# Designing a minibinder against the arginine repressor

The target is the arginine repressor from Eubacteriales.

Target sequence: MSKQRRQQALLELISEYEIDTQEELTRRLQALGFETTQATVSRDIRELKLEKVSYGSGKHRYAASLEPDTGTHASYQHVMASCILSIEAAQNIIVVKTVSGMAMAVGAAIDNLSVEGIMGCIAGDDTLFLAIKDGQQAEHIIGEIKKCC

Starting binder sequence: SGEELEIVARIVSYGIERMRRAAERGDEDRFYELFTNYMRFLLMLPPELREEQARRLRRALREGERELRRLAAQ

Computed backbone of the complex, before any changes:
Amino acid sequence: MSKQRRQQALLELISEYEIDTQEELTRRLQALGFETTQATVSRDIRELKLEKVSYGSGKHRYAASLEPDTGTHASYQHVMASCILSIEAAQNIIVVKTVSGMAMAVGAAIDNLSVEGIMGCIAGDDTLFLAIKDGQQAEHIIGEIKKCC
Amino acid sequence: SGEELEIVARIVSYGIERMRRAAERGDEDRFYELFTNYMRFLLMLPPELREEQARRLRRALREGERELRRLAAQ
């Protein structure tokens, strides 16, 4: 109960406010009624893959990253590509595994790329199937998906 | 861009609908998993693409928590 709710409250706070220290984040969580410490908040930050990001002029705030030491925000397409866990071809179907719940979002991003040879897609929860016209083109199409726009 | 904003808004709307259905089923673990994954997605984006959508997702979180509490009281 407390860990799950604490982590949701943490995400809410950093989405709404420019918070740049773990001490301040801890104080805000305590003000919301959570019995927590900086050590616990530090672990939460690591588990949620959060890091401080510079906005220039010495301003910082917490943001999410798949690579902890990257300090720049990516384009929409790059962020969606980071939700892809694997891409494999099975003859005329390309199977894309995604972060849980994100298959439809990844599918929308891929559709926006307008890659020639993709006939359509079906998205579940964590899996996207792309139907392709020519199975011999599967590796080329995968390559196009992996490129930034 | 306006196109990027529209796409992100549609993605968040989809996430909110899935969160709502999870809450209606009483699936607390799934509900919070969806919130975490969609909010982390938004937090990777530049602020101009995420601000309104993060507000929408936070509202959906509070609404779904009310539903989960209602079901737990039955």
């Amino acid at each position: 109960m407390s860990k799950q709710r604490r982590q949701q409250a943490l995400l809410e706070l950093i989405s709404e406010y420019e918070i740049d220290t773990q001490e301040e984040l801890t104080r805000r969580l305590q003000a919301l009624g959570f019995e927590t410490t900086q050590a616990t908040v530090s672990r939460d930050i690591r588990e949620l893959k959060l890091e401080k990001v510079s906005y220039g002029s010495g301003k910082h705030r917490y943001a999410a990253s798949l690579e902890p030491d990257t300090g720049t925000h990516a384009s929409y397409q790059h962020v969606m590509a980071s939700c892809i866990l694997s891409i494999e071809a099975a003859q005329n179907i390309i199977v894309v595994k995604t972060v849980s719940g994100m298959a439809m979002a990844v599918g929308a991003a891929i559709d926006n790329l307008s890659v020639e040879g993709i006939m359509g897609c079906i998205a579940g929860d964590d899996t996207l199937f792309l139907a392709i016209k020519d199975g011999q083109q599967a590796e080329h199409i995968i390559g196009e998906i992996k490129k930034c726009c | 861009s306006g196109e990027e904003l529209e796409i992100v808004a549609r993605i968040v709307s989809y996430g909110i609908e899935r969160m709502r259905r999870a809450a209606e089923r009483g699936d607390e673990d799934r509900f919070y998993e969806l919130f975490t994954n969609y909010m982390r997605f938004l937090l990777m984006l530049p602020p101009e693409l995420r601000e309104e959508q993060a507000r929408r997702l936070r509202r959906a979180l509070r609404e779904g928590e009310r539903e989960l509490r209602r079901l737990a009281a039955q």

All structures and binding outcomes here are computed predictions, not measurements.

## 1. R58->P

R58, in the binder's third helix, touches target E12 and E16 and hydrogen-bonds to S15. How does proline here compare with the starting design, our first reference?

Result: Predicted affinity falls, and the binder cannot be placed reliably. Proline probably disturbs the helix as well as removing arginine's contacts.

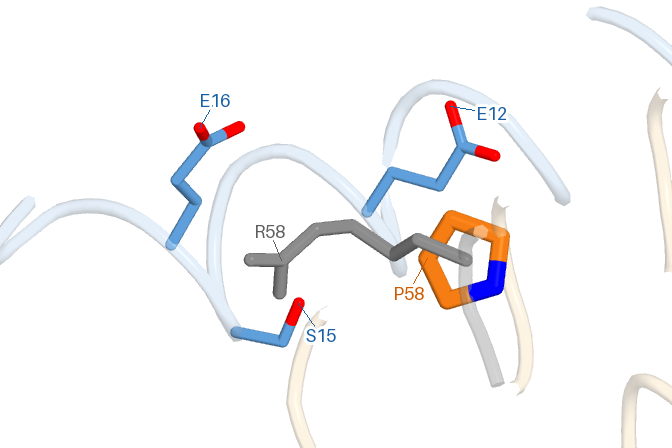
R58->P near target E12, S15 and E16, with the old side chain gray, the new one orange and target residues blue. Dashes in these pictures mark polar contacts in a single prediction; the description keeps to bonds found in a majority of the models.

## 2. Y38->E and L43->I

In the binder's second helix, Y38 rests against target G101 and M102, hydrogen-bonding to the G101 backbone. Binder L43 touches target I14 and S15 and bonds backbone to backbone with A64. What happens with glutamate and isoleucine in their places?

Result: The design scores below the reference, with an uncertain binding pose. The lost aromatic ring or isoleucine's different branching could be responsible.

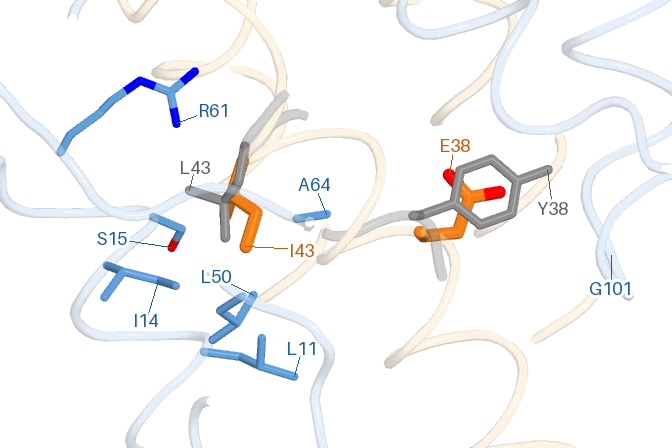
Y38->E and L43->I with target I14, S15, A64 and G101.

## 3. I7->L

I7, in the binder's first helix, contacts target Y76 and N112. Does its isomer leucine make a difference?

Result: Predicted affinity holds about steady, and the reference stays. Leucine keeps only the Y76 contact, suggesting that touching N112 matters little.

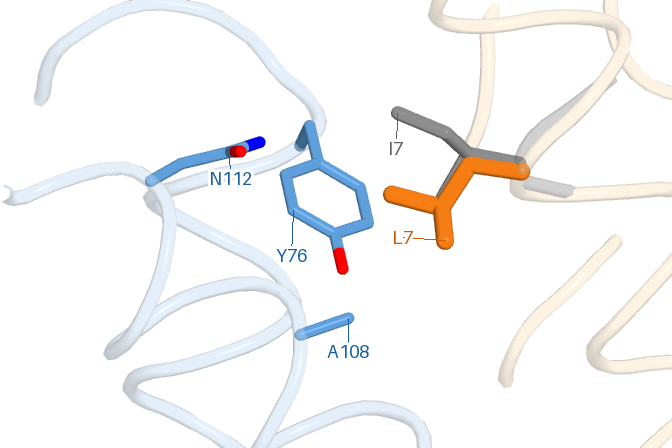
I7->L beside target Y76, A108 and N112.

## 4. L61->I

Binder L61 lies in the third helix, against target Q8 and E12. What does isoleucine do here?

Result: Predicted affinity rises, and this design becomes the reference. I61 touches the same residues, while binder M39 gains contact with target L11. A subtle shift in packing may explain the gain.

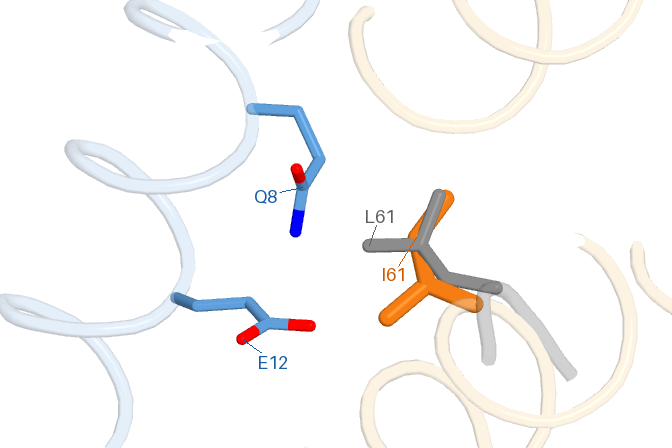
L61->I beside target Q8 and E12.

## 5. R30->K and L43->F

Binder R30, in the second helix, hydrogen-bonds to target S100 and forms a salt bridge with D125. Binder L43 sits against target I14, S15 and A64. How do lysine and phenylalanine fare?

Result: The pair scores below the reference. Yet K30 keeps both interactions, and F43 additionally reaches target L11 and A63. The contacts do not explain the drop, and neither mutation can be blamed alone.

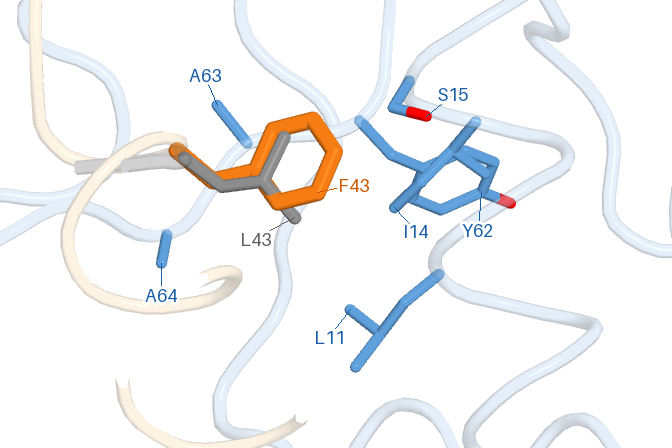
L43->F among target L11, I14, S15, A63 and A64.

## 6. I7->F

Binder I7 still touches target Y76 and N112. What if it becomes a larger, aromatic residue?

Result: The design scores about level with the reference and is not kept. F7 retains Y76 and trades N112 for target A108 and A109, apparently an even exchange.

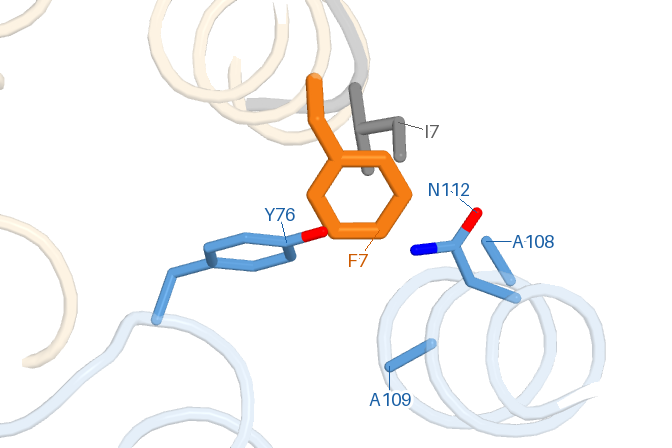
I7->F with target Y76, A108, A109 and N112.

## 7. T36->I

T36, in the binder's second helix, leans on target L11. What follows when its small polar side chain gives way to isoleucine?

Result: This design scores above the reference and replaces it, carrying I61 along. I36 contacts target Q4, Q7, Q8 and L11, and binder R40 takes over from F35 as a neighbor of that leucine. The larger nonpolar side chain probably covers this face of the target helix more fully.

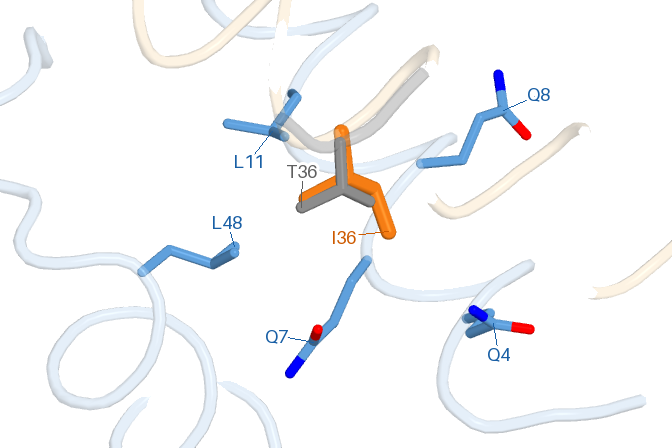
T36->I with target Q4, Q7, Q8, L11 and L48.

## 8. I7->F

In the current reference, binder I7 touches only target Y76. Does phenylalanine behave differently in this background?

Result: Predicted affinity barely moves, so I7 stays. F7 leaves Y76 for target A108 and A109, suggesting that several nonpolar arrangements serve about equally.

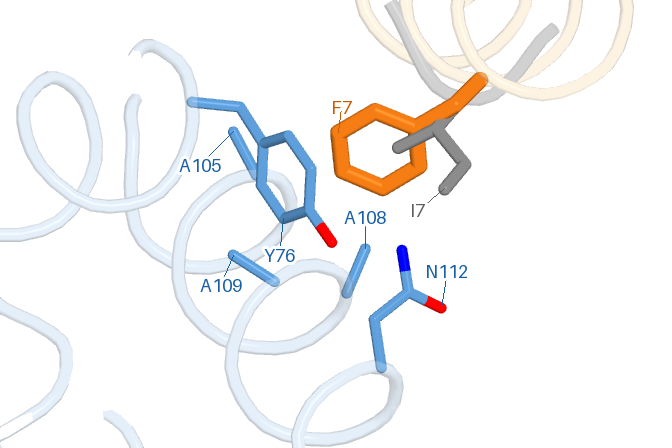
I7->F near target Y76, A105, A108, A109 and N112.

## 9. E28->D and R50->E

Binder E28, in the second helix, grazes target R5. Binder R50, in the third, sits near another positive charge, target R61. What comes of shortening the first and reversing the charge of the second?

Result: The design roughly ties with the reference and is set aside. D28 meets target M1, E50 only brushes R61, and binder L45 and P47 pick up target H73. Removing the like-charge pairing brings no evident benefit in this combination.

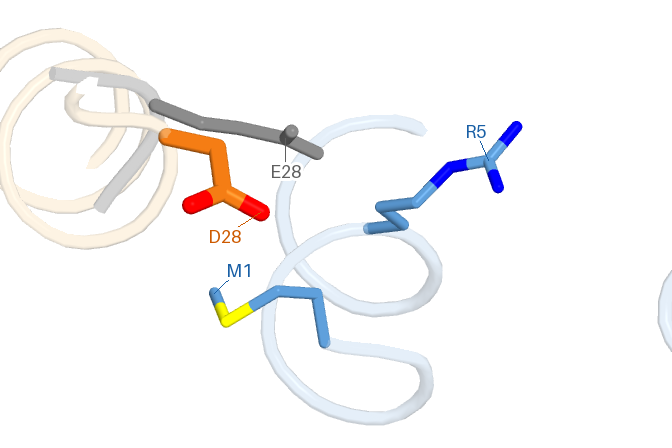
E28->D near target M1 and R5.

## 10. R40->D

Binder R40, in the second helix, lies along target L11 and L48 and hydrogen-bonds to the L48 backbone. How does aspartate compare?

Result: Predicted affinity falls sharply, and no dependable pose emerges. Short, negative aspartate probably cannot cover the leucines, and it lacks arginine's hydrogen-bond donors.

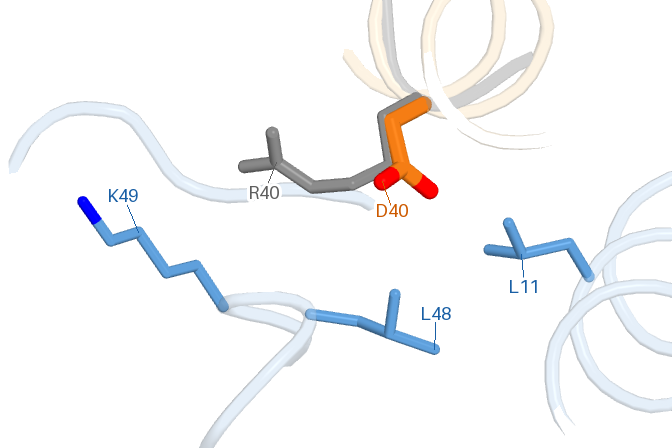
R40->D, laid onto the earlier design's pose, with target L11, L48 and K49.

## 11. L43->Y

Binder L43 contacts target I14, S15 and A64, with a backbone hydrogen bond to A64. What does tyrosine do as the only mutation?

Result: The design scores far below the reference, and its placement is uncertain. A bulky ring with a polar tip may fit poorly where the two backbones meet.

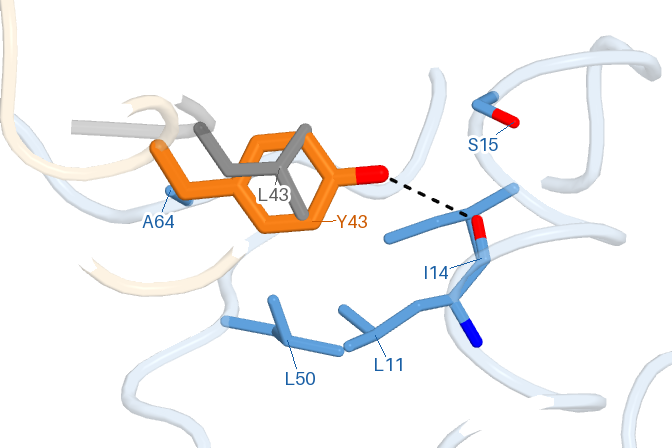
L43->Y among target L11, I14, S15, L50 and A64.

## 12. M39->E

M39, in the binder's second helix, touches target L11 and S15. What is the effect of glutamate?

Result: Predicted affinity falls steeply. E39 keeps L11 but loses S15, while binder R58 loses its contact with target E12 and its bond to the S15 backbone. A charge beside leucine is probably costly and may unsettle neighboring interactions.

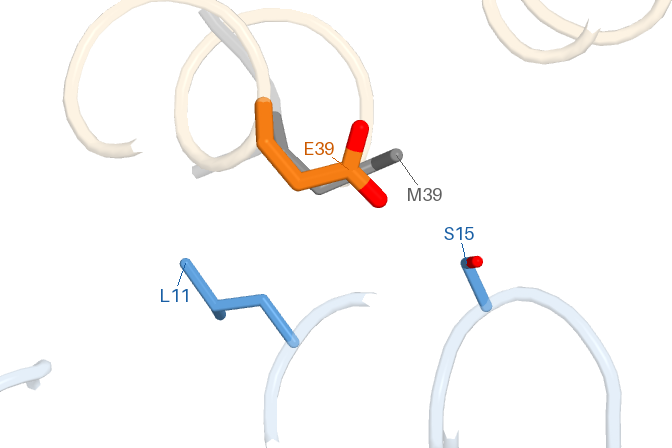
M39->E beside target L11 and S15.

## 13. M44->R

Binder M44 ends the second helix, against target A64 and V79. How does arginine, also long and flexible, fare?

Result: It scores below the reference. R44 keeps both contacts and adds a hydrogen bond to target S82, which probably does not repay the cost of putting a charge on a nonpolar patch.

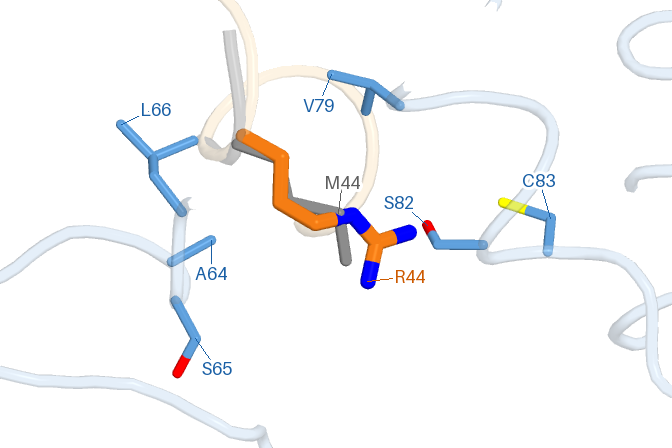
M44->R with target A64, L66, V79 and S82.

## 14. I36->H and E65->T

Binder I36 spans target Q4, Q7, Q8 and L11, while binder E65, in the third helix, scarcely reaches target R5 and Q8. What happens with histidine and threonine?

Result: The pair scores far below the reference. H36 retains only L11, T65 has no consistent partner, and binder D29 loses its backbone bond to target Q4. Lost packing at position 36 is a plausible cause, though this design does not isolate it.

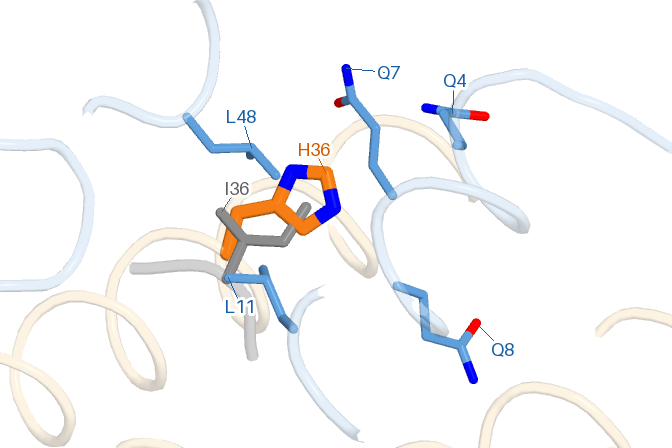
I36->H with target Q4, Q7, Q8, L11 and L48.

## 15. M44->E

Binder M44 rests on target A64 and V79. What does a negative charge do here?

Result: Predicted affinity falls a long way. Like arginine, E44 keeps both contacts and bonds to target S82. The patch appears to disfavor either charge.

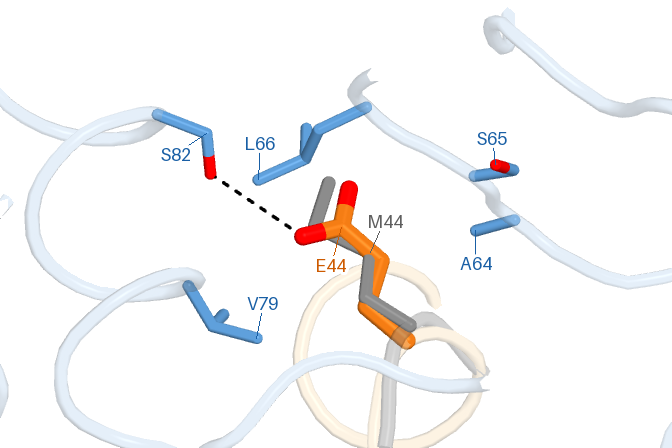
M44->E with target A64, L66, V79 and S82.

## 16. D29->E

Binder D29, early in the second helix, makes a backbone hydrogen bond to target Q4. Does a longer acidic side chain matter?

Result: Predicted affinity is essentially unchanged, and D29 stays. E29 makes the same bond, as expected for an interaction through the backbone.

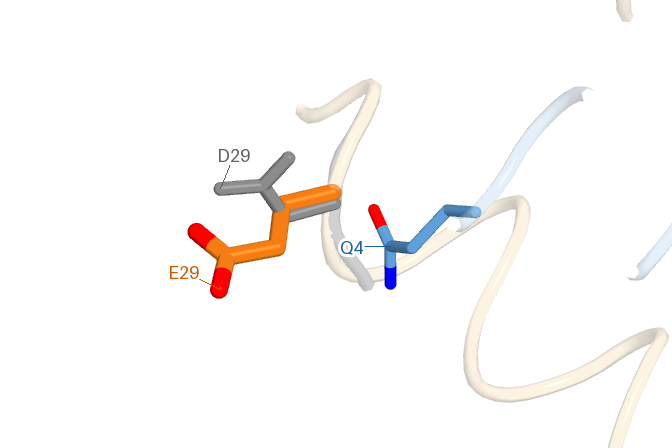
D29->E beside target Q4.

## 17. M44->W

Binder M44 offers target A64 and V79 a flexible nonpolar chain. How does tryptophan's broad ring compare?

Result: The design scores far below the reference. W44 keeps those contacts and adds target S65. Since an uncharged replacement also loses, size and shape probably matter here too.

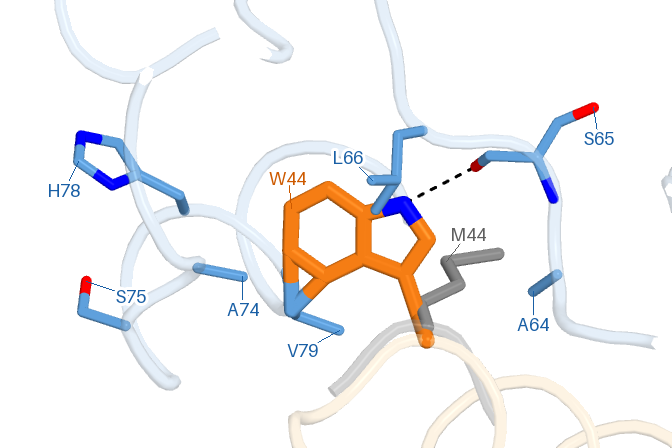
M44->W among target A64, S65, L66, H78 and V79.

## 18. Y14->M and R18->Q

In the binder's first helix, Y14 touches target M104, and binder R18 forms a salt bridge with target D125. What do methionine and glutamine bring?

Result: Predicted affinity rises, making this the reference. M14 touches target M104 and A105, while Q18 gives up the salt bridge to contact target G101 and hydrogen-bond to its backbone. Binder V8 gains target Y76, and binder I11 gains target M80. The helix may sit more snugly, but neither mutation can be credited alone.

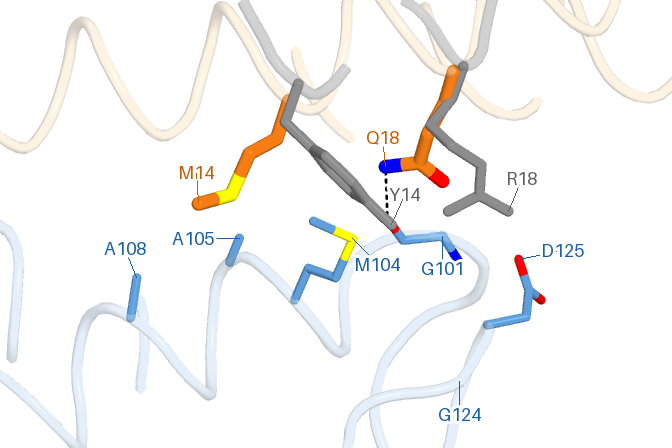
Y14->M and R18->Q with target G101, M104, A105 and D125.

## The best design

The best design combines Y14->M, R18->Q, T36->I and L61->I. It scores far above the start, with a confidently predicted interface.

Final sequence: SGEELEIVARIVSMGIEQMRRAAERGDEDRFYELFINYMRFLLMLPPELREEQARRLRRAIREGERELRRLAAQ

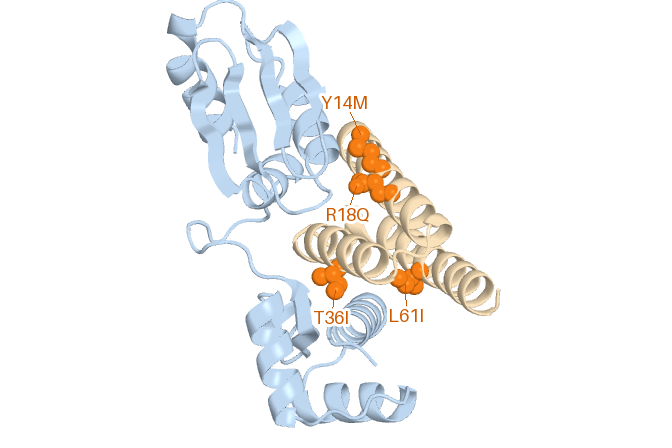
The final complex, with the target pale blue, the binder pale orange and the mutated side chains as orange spheres.

## What this target wants

The binder's second helix carries much of the modelled interface. There the predictions favor nonpolar I36 and M39 against target L11, arginine at 40 reaching the backbone of target L48, leucine at 43, and methionine at 44 against target A64 and V79. Binder N37, Y38 and F41 contact the target's V99 to M102 loop, though none is tested alone.

On the binder's flanking helices, the predictions favor M14 with Q18, isoleucine at 61, and arginine over proline at 58. Position 7 accepts isoleucine, leucine or phenylalanine.

They disfavor acidic residues at binder positions 39 and 40, either charge at 44, and bulky rings at 43 or 44. At those last two positions, a suitable shape and polarity appear to count for more than extra contacts.